Designing a minibinder against a RelE/ParE family toxin

A phenylalanine on one of the target's strands lay under the starting binder, beside a greasy loop and near a helix bearing small and polar side chains. The target was a type II toxin-antitoxin system RelE/ParE family toxin from Dyadobacter, and the binder a 93-residue helical miniprotein. Nothing here was measured; every structure and outcome is a prediction.

Target sequence: MALYNILLLKTAEIELNESYEWYEKQKVGLGNNFIGAISSCLSSIAGNPYKYSKRYGYELRFAPVLVFPFIIAYRAIKDDRVIHIVSIFHTSRNPKKFFS

Starting binder: EEEELRREYEEYLGDGAEEEEPSPEVIDVAVKNGVALAGSLEGLLRMLEEDLEKSKANFREARRDPEAPLPPEALALRIRHLERTIEEVKKRL

Modelled complex:
């Protein structure tokens, strides 16, 4: 099986860790369920990186995470067989500007 | 308004041949994770329905606010997946 290698970019790594900690604060062990859901989505992407179409010149593709309210934004780098995970976004947050 | 909203996010997704439905086995694992999160199948359904409504609200905002965290295309995809997951959870009740 020719799988692509997954590389979490810095922003995605931070988002993953923050989300894991948040779920662990809600209930011990939920962080592991969250990580399991993320891992399942990443495996699906690695097996078929072009499954989700590019959107609008960003060169980005989006894969929804089942059950947990997250979307994985990624790029597939064909020449290197590498997938850059750009962001792991929470999709049901209030749209207020919490990064500004 | 809900039928208009559905038409709007379906336009963002196009005719939909770009997506594959997850297998029943993938759905079963996802439901198991969801029950662990929500405490019960009924609790999972409530959680998913709340997530759907929030995602629709965020979709409306993303169309109006260029500073929104996700583009409306990503939210449209999430809404479709939530609707499908909710249908599958209802079958298991």
């Amino acid at each position: 099986m020719a799988l692509y290698n997954i590389l979490l970019l810095k922003t995605a790594e931070i988002e993953l860790n923050e989300s894991y900690e948040w779920y662990e604060k809600q209930k011990v062990g939920l962080g592991n369920n969250f990580i399991g859901a993320i891992s399942s989505c990443l495996s699906s992407i690695a097996g078929n990186p072009y499954k989700y179409s590019k959107r609008y010149g960003y060169e980005l593709r989006f894969a929804p995470v089942l059950v947990f309210p997250f979307i994985i934004a990624y790029r597939a780098i064909k020449d290197d067989r590498v997938i850059h995970i750009v962001s792991i976004f929470h999709t049901s947050r209030n749209p207020k500007k919490f990064f500004s | 308004e809900e039928e208009e909203l559905r038409r709007e996010y379906e336009e963002y997704l196009g005719d939909g041949a770009e997506e594959e439905e997850p297998s029943p086995e993938v759905i079963d694992v996802a439901v198991k994770n969801g029950v662990a999160l929500a405490g019960s199948l009924e609790g999972l359904l409530r959680m998913l329905e709340e997530d759907l409504e929030k995602s629709k609200a965020n979709f409306r905002e993303a169309r109006r606010d260029p500073e929104a965290p996700l583009p409306p295309e990503a939210l449209a995809l999430r809404i479709r997946h939530l609707e499908r997951t909710i249908e599958e959870v209802k079958k298991r009740l």

At the start, the binder's helix 2 touched target Y23, L30, N33 and L66, while helix 3 reached T91 and S92. Helix 4 and the loop before it covered that phenylalanine, F62, and the stretch from P64 to I71. Each candidate was built from the best design so far, the reference, and compared with it.

Candidate 1. Predicted affinity after A36E was essentially unchanged. The alanine, in helix 2, had only grazed target K27 and L30. The glutamate version could not be placed reliably, so there was no telling whether its charge found the lysine. The starting design remained the reference.

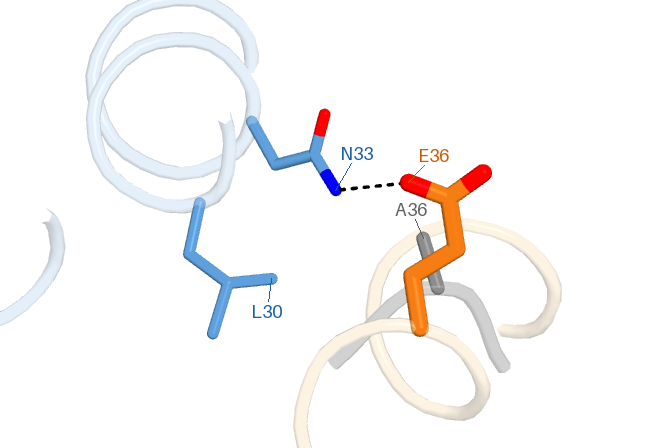
A36E near target L30 and N33, with the old side chain gray, the new one orange and target residues blue. Dashes in these pictures mark polar contacts in a single prediction; some don't hold up in repeat predictions, and the text doesn't count them.

Candidate 2. E18F, D51S and L75N together came out probably indistinguishable from the reference. E18, in a loop, had brushed target K51; D51, in helix 3, had hydrogen-bonded to S92; and L75, in helix 4, had skimmed T91. The new binding mode was uncertain, leaving open whether the changes were harmless or cancelled out. None was kept.

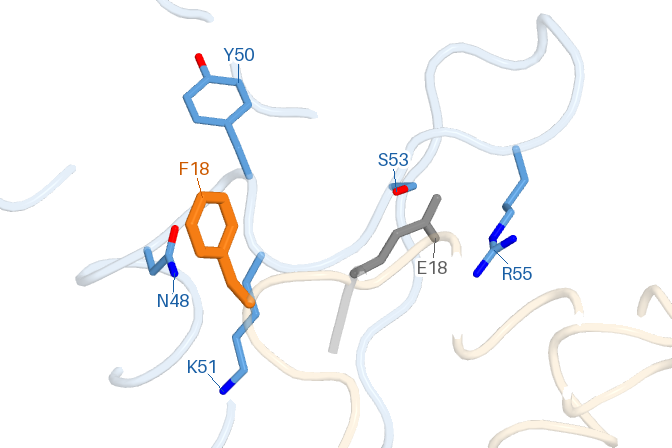
E18F, laid onto the earlier design's pose, near target K51, S53 and R55.

Candidate 3. Against the reference, N33F, E73I and H81I likely lost on binding. Binder N33, in helix 2, had hydrogen-bonded to the target's own N33. In helix 4, E73 had rested on target R55 and Y56, and H81 on P64. Trading polar side chains for greasy ones may have cost useful interactions, but no dependable pose emerged and the blame could not be divided.

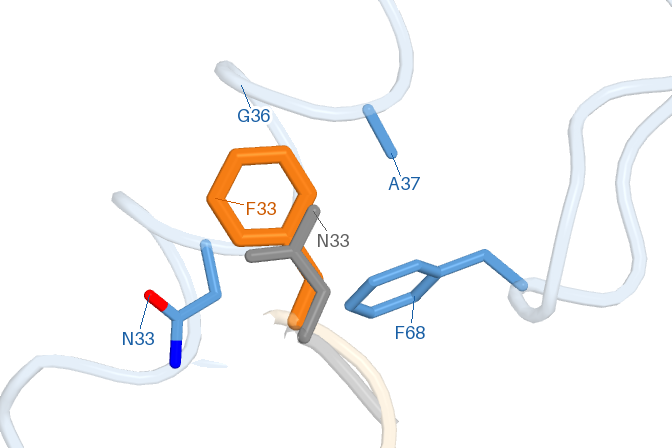
N33F beside target N33, G36, A37 and F68.

Candidate 4. My read on N33R was a probable gain in affinity. Where asparagine had reached only target N33, arginine lay along N33, G36 and A37, hydrogen-bonding to S40 and the backbone of G36, while its own backbone bonded to N33. Small residues like glycine and alanine leave a helix surface open, which plausibly suited a long side chain with hydrogen-bond donors at its tip. Binder H81 also picked up target L66. This became the reference.

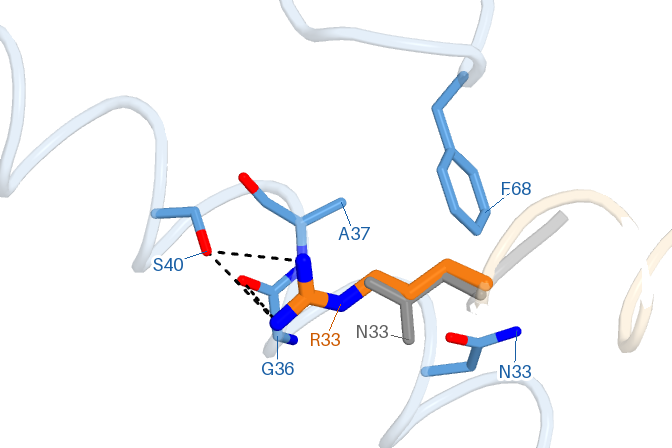
N33R with target N33, G36, A37, S40 and F68.

Candidate 5. Introducing G34S, D51E and L75Y sharply lowered the predicted affinity. G34, in helix 2, had sat just against target V67, D51 had lightly touched V67, P69, T91 and S92, and L75 had leaned on T91. Every replacement was larger, so crowding was possible, but the modelled complex was too uncertain to show it. All were dropped.

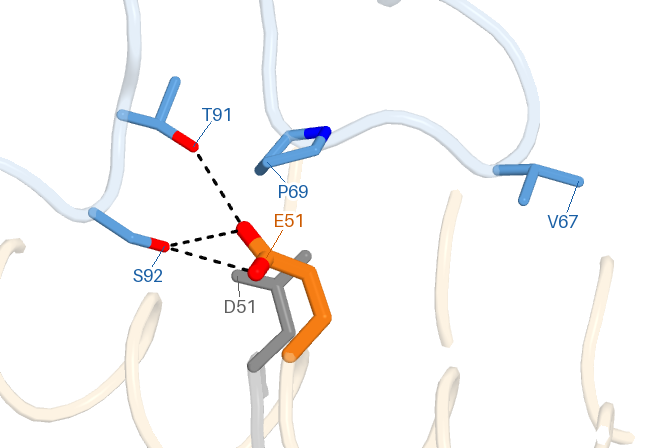
D51E near target V67, P69, T91 and S92.

Candidate 6. Computed affinity after E20G stayed about level. This loop glutamate had scarcely reached target N48 and K51, and glycine made no lasting contact. Elsewhere, gains such as binder P69 on target F89 came with losses such as binder K54 on S92. The side chain appeared dispensable, and the reference stood.

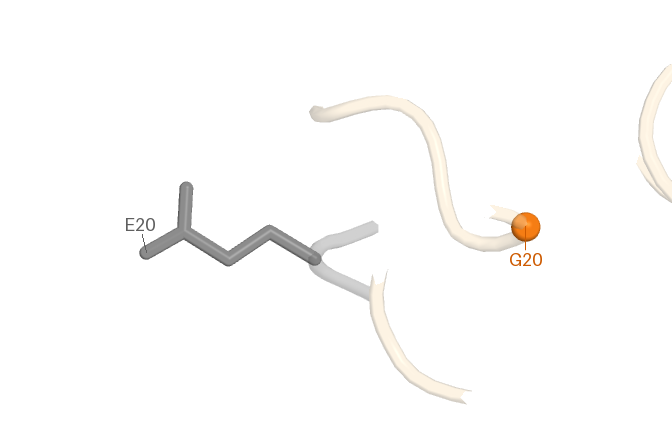
E20G, with the old binder laid onto the new pose and no target residue close enough to draw.

Candidate 7. H81Q was probably much tighter than the reference. Histidine had packed against target P64 and L66; glutamine held both and added a hydrogen bond to the backbone of P64. A flexible amide can reach a backbone group that a rigid ring cannot, which may explain the gain. Binder L77 also met target Y52, though a few contacts faded, including binder R78 on P69. The new reference carried N33R and H81Q.

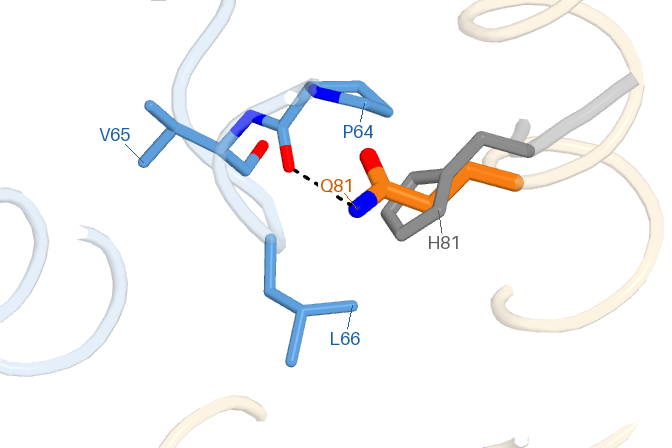
H81Q against target P64, V65 and L66.

Candidate 8. Against the reference, L13K likely tied on binding. The leucine, in helix 1, had hydrogen-bonded through its backbone to target R55. Lysine had no stable contact, and binder Y12 lost its own backbone bond to R55, among other shifts. Those bonds seemed to count for little, and the change was not kept.

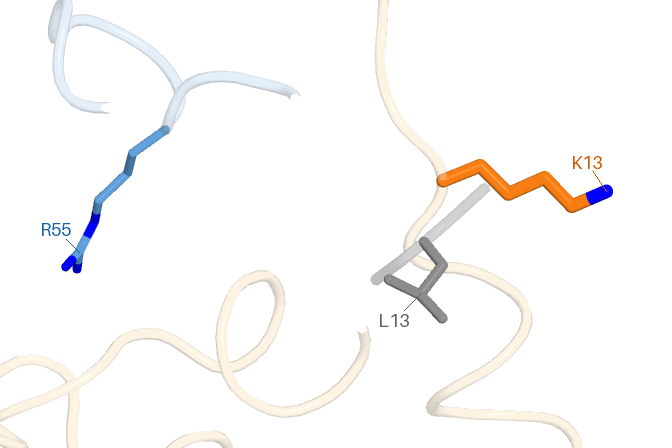
L13K near target R55.

Candidate 9. I read V26E as probably making no real difference. Valine and glutamate alike only skirted target L66 from helix 2, so the position seemed peripheral enough to tolerate a charge. Binder R33 gained target F68 while K54 let go of S92. The reference stayed.

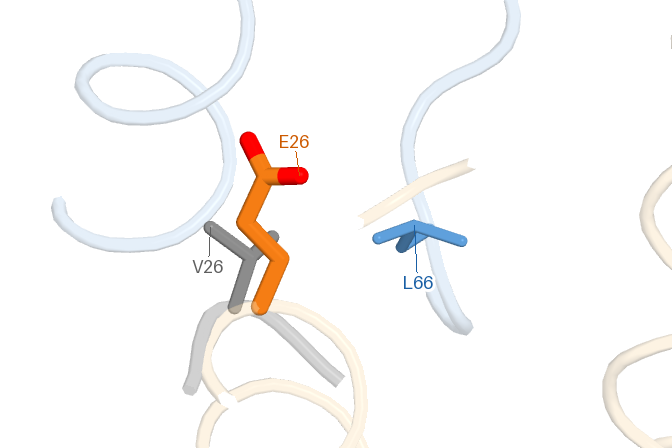
V26E near target L66.

Candidate 10. Bringing in R33H, L37F and L70F cut the expected affinity severely. R33 had supplied the hydrogen bonds along the target helix; L37, also in helix 2, had nestled against target Y23, L30 and F68; and L70, in a loop, had touched F89. Histidine lacks arginine's reach, and the phenylalanines may have been too bulky, but without a trustworthy pose no single cause stood out.

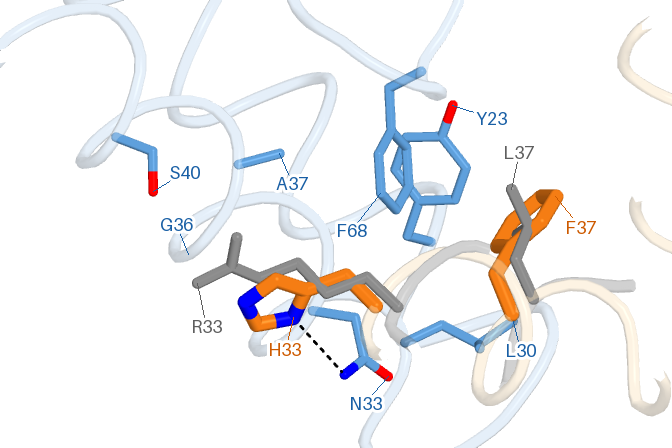
R33H and L37F with target Y23, L30, N33, S40 and F68.

Candidate 11. Predicted affinity after A36F hardly moved. Alanine had been in faint contact with target L30 and N33. Phenylalanine spread across K27, G29, L30 and N33, and its backbone hydrogen-bonded to K27. The contacts did not explain why the extra coverage brought no benefit, and alanine stayed.

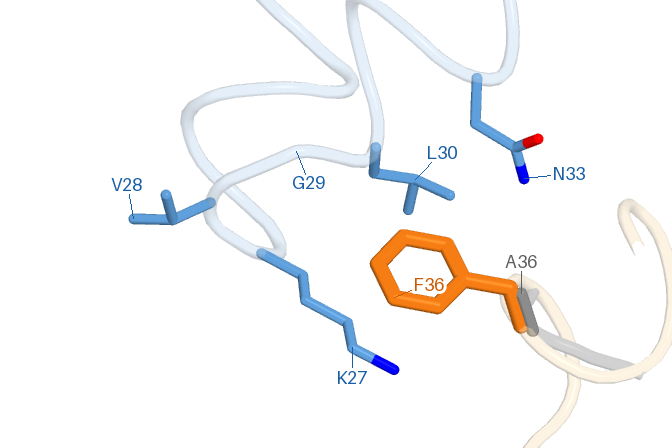
A36F against target K27, G29, L30 and N33.

Candidate 12. A36V, too, was probably no tighter or looser than the reference. Valine turned alanine's light touch on target N33 into real packing, but was not retained. With glutamate, phenylalanine and valine all tying, position 36 looked like a permissive edge of the interface.

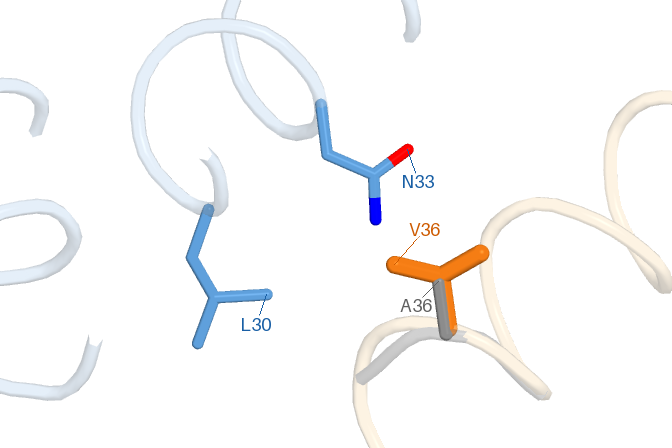
A36V beside target L30 and N33.

Candidate 13. Against the reference, A30V likely lost on binding, and by a wide margin. Both side chains packed on target L66 from helix 2. Binder R78 regained target P69 and Y12 lost its bond to R55, which hardly accounted for such a drop. Perhaps the space fitted only a methyl group; branched valine also suits a helix less well than alanine. A30 was kept.

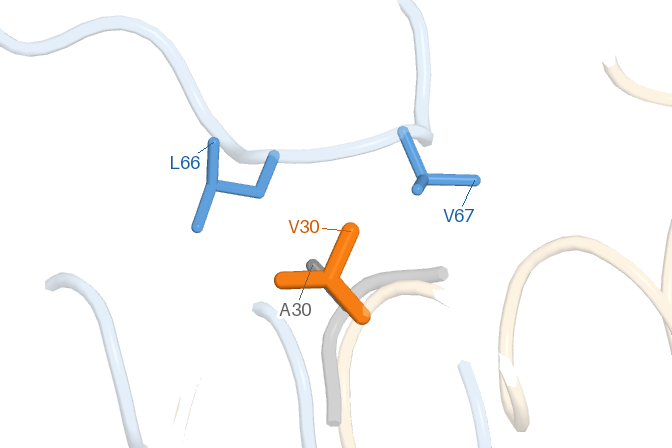
A30V against target L66 and V67.

Candidate 14. My read on E21D, R78Y and R80D was probably no net change in affinity. Loop position 21 and helix 4 position 80 had no consistent target contact before or after. R78 had hydrogen-bonded to the backbones of target V65, V67 and F68 and touched I71; tyrosine instead packed on P64, P69, I71 and T91. Binder L77 lost its packing on P64, and Q81 its hydrogen bond there. Ring packing may have offset the missing bonds, but the set was not adopted.

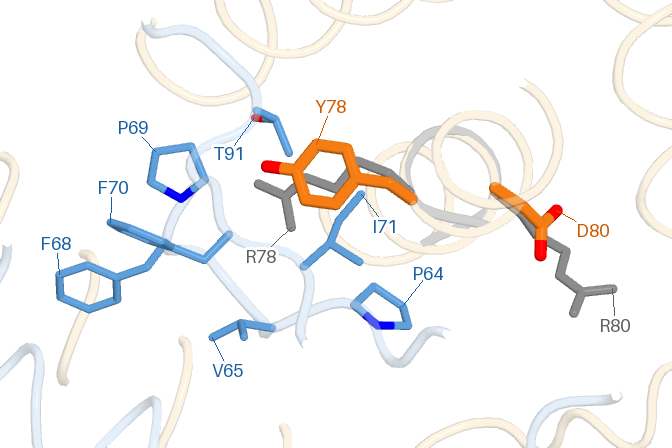
R78Y and R80D, with target P64, V65, F68, P69, I71 and T91.

Candidate 15. Introducing R33Q lowered the predicted affinity. Glutamine only brushed target N33, G36, A37 and F68, making none of arginine's hydrogen bonds. Like asparagine before it, a neutral amide seemed too short to work along this helix as far as S40. R33 remained.

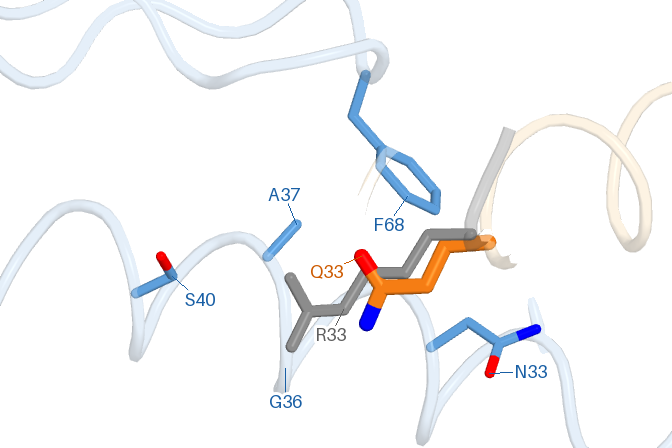
R33Q near target N33, G36, A37, S40 and F68.

Candidate 16. Modelled affinity after A17V was about the same. The loop alanine had grazed target R55, and valine grazed both R55 and S53. A little more grease beside polar residues apparently offered nothing, so the reference held.

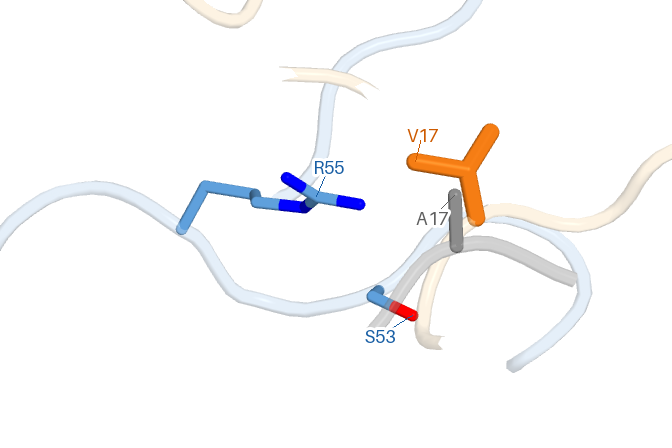
A17V near target S53 and R55.

Candidate 17. Y9M, L75W and R78Y together were probably tighter than the reference. Position 9, in helix 1, had no settled target contact either way. L75 had none in the reference, whereas tryptophan covered target I71, F89 and T91. Y78 again exchanged arginine's backbone bonds for packing, here on P64, I71 and T91. Binder D51 gained a hydrogen bond to T91, R33 reached F68 and L70 reached I71, while L77 left Y52, F62 and P64. Aromatic rings plausibly suited this largely hydrophobic patch, though none of these changes was tested alone. All were kept.

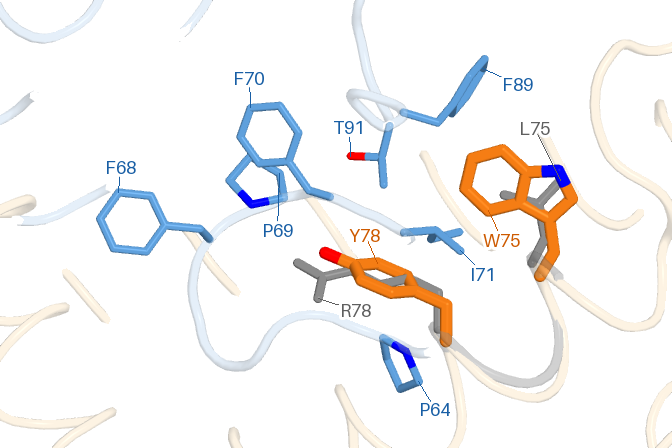
R78Y and L75W with target P64, I71, F89 and T91.

That candidate was the best overall, combining Y9M, N33R, L75W, R78Y and H81Q. Its interface was modelled with confidence, and it was predicted to bind far better than the start.

Final binder: EEEELRREMEEYLGDGAEEEEPSPEVIDVAVKRGVALAGSLEGLLRMLEEDLEKSKANFREARRDPEAPLPPEAWALYIRQLERTIEEVKKRL

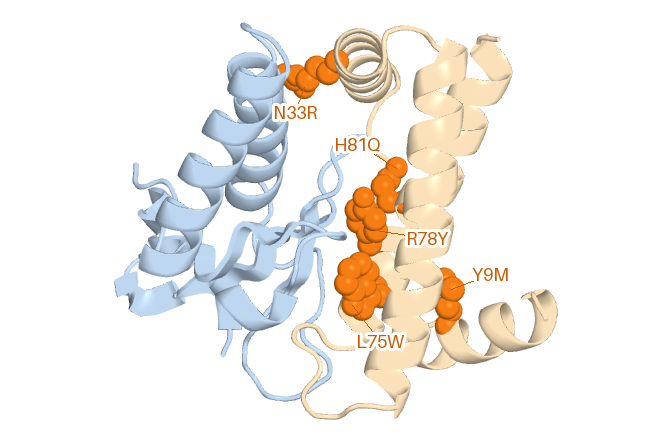
The whole final complex, with the target pale blue, the binder pale orange and side chains that differ from the start as orange spheres.

The predictions favored a binder with hydrophobic cover over the target's strands and well-placed polar side chains beside it. The clearest preferences were arginine at binder position 33, reaching target G36 and S40; glutamine at 81, against P64 and L66; and a small alanine at 30, also against L66. Q81's hydrogen bond to P64 was not a steady feature of the final model, so its benefit may have had other sources.

The cover came from binder L70, P71 and A74 on target F62, binder P69 on F89, P95 and F99, and binder L37 on Y23 and F68. W75 and Y78, favored as a set with M9, added rings over I71 and T91. Binder D51 and N58 hydrogen-bonded to T91, and E73 formed a salt bridge with R55.

The predictions argued against branching at binder position 30, a shorter amide at 33 and, less specifically, the combination that made 33, 73 and 81 hydrophobic and those that enlarged 34, 51 and 75 or swapped rings into 33, 37 and 70. Changes at the fringe, at 13, 17, 20, 26 and 36, made little computed difference.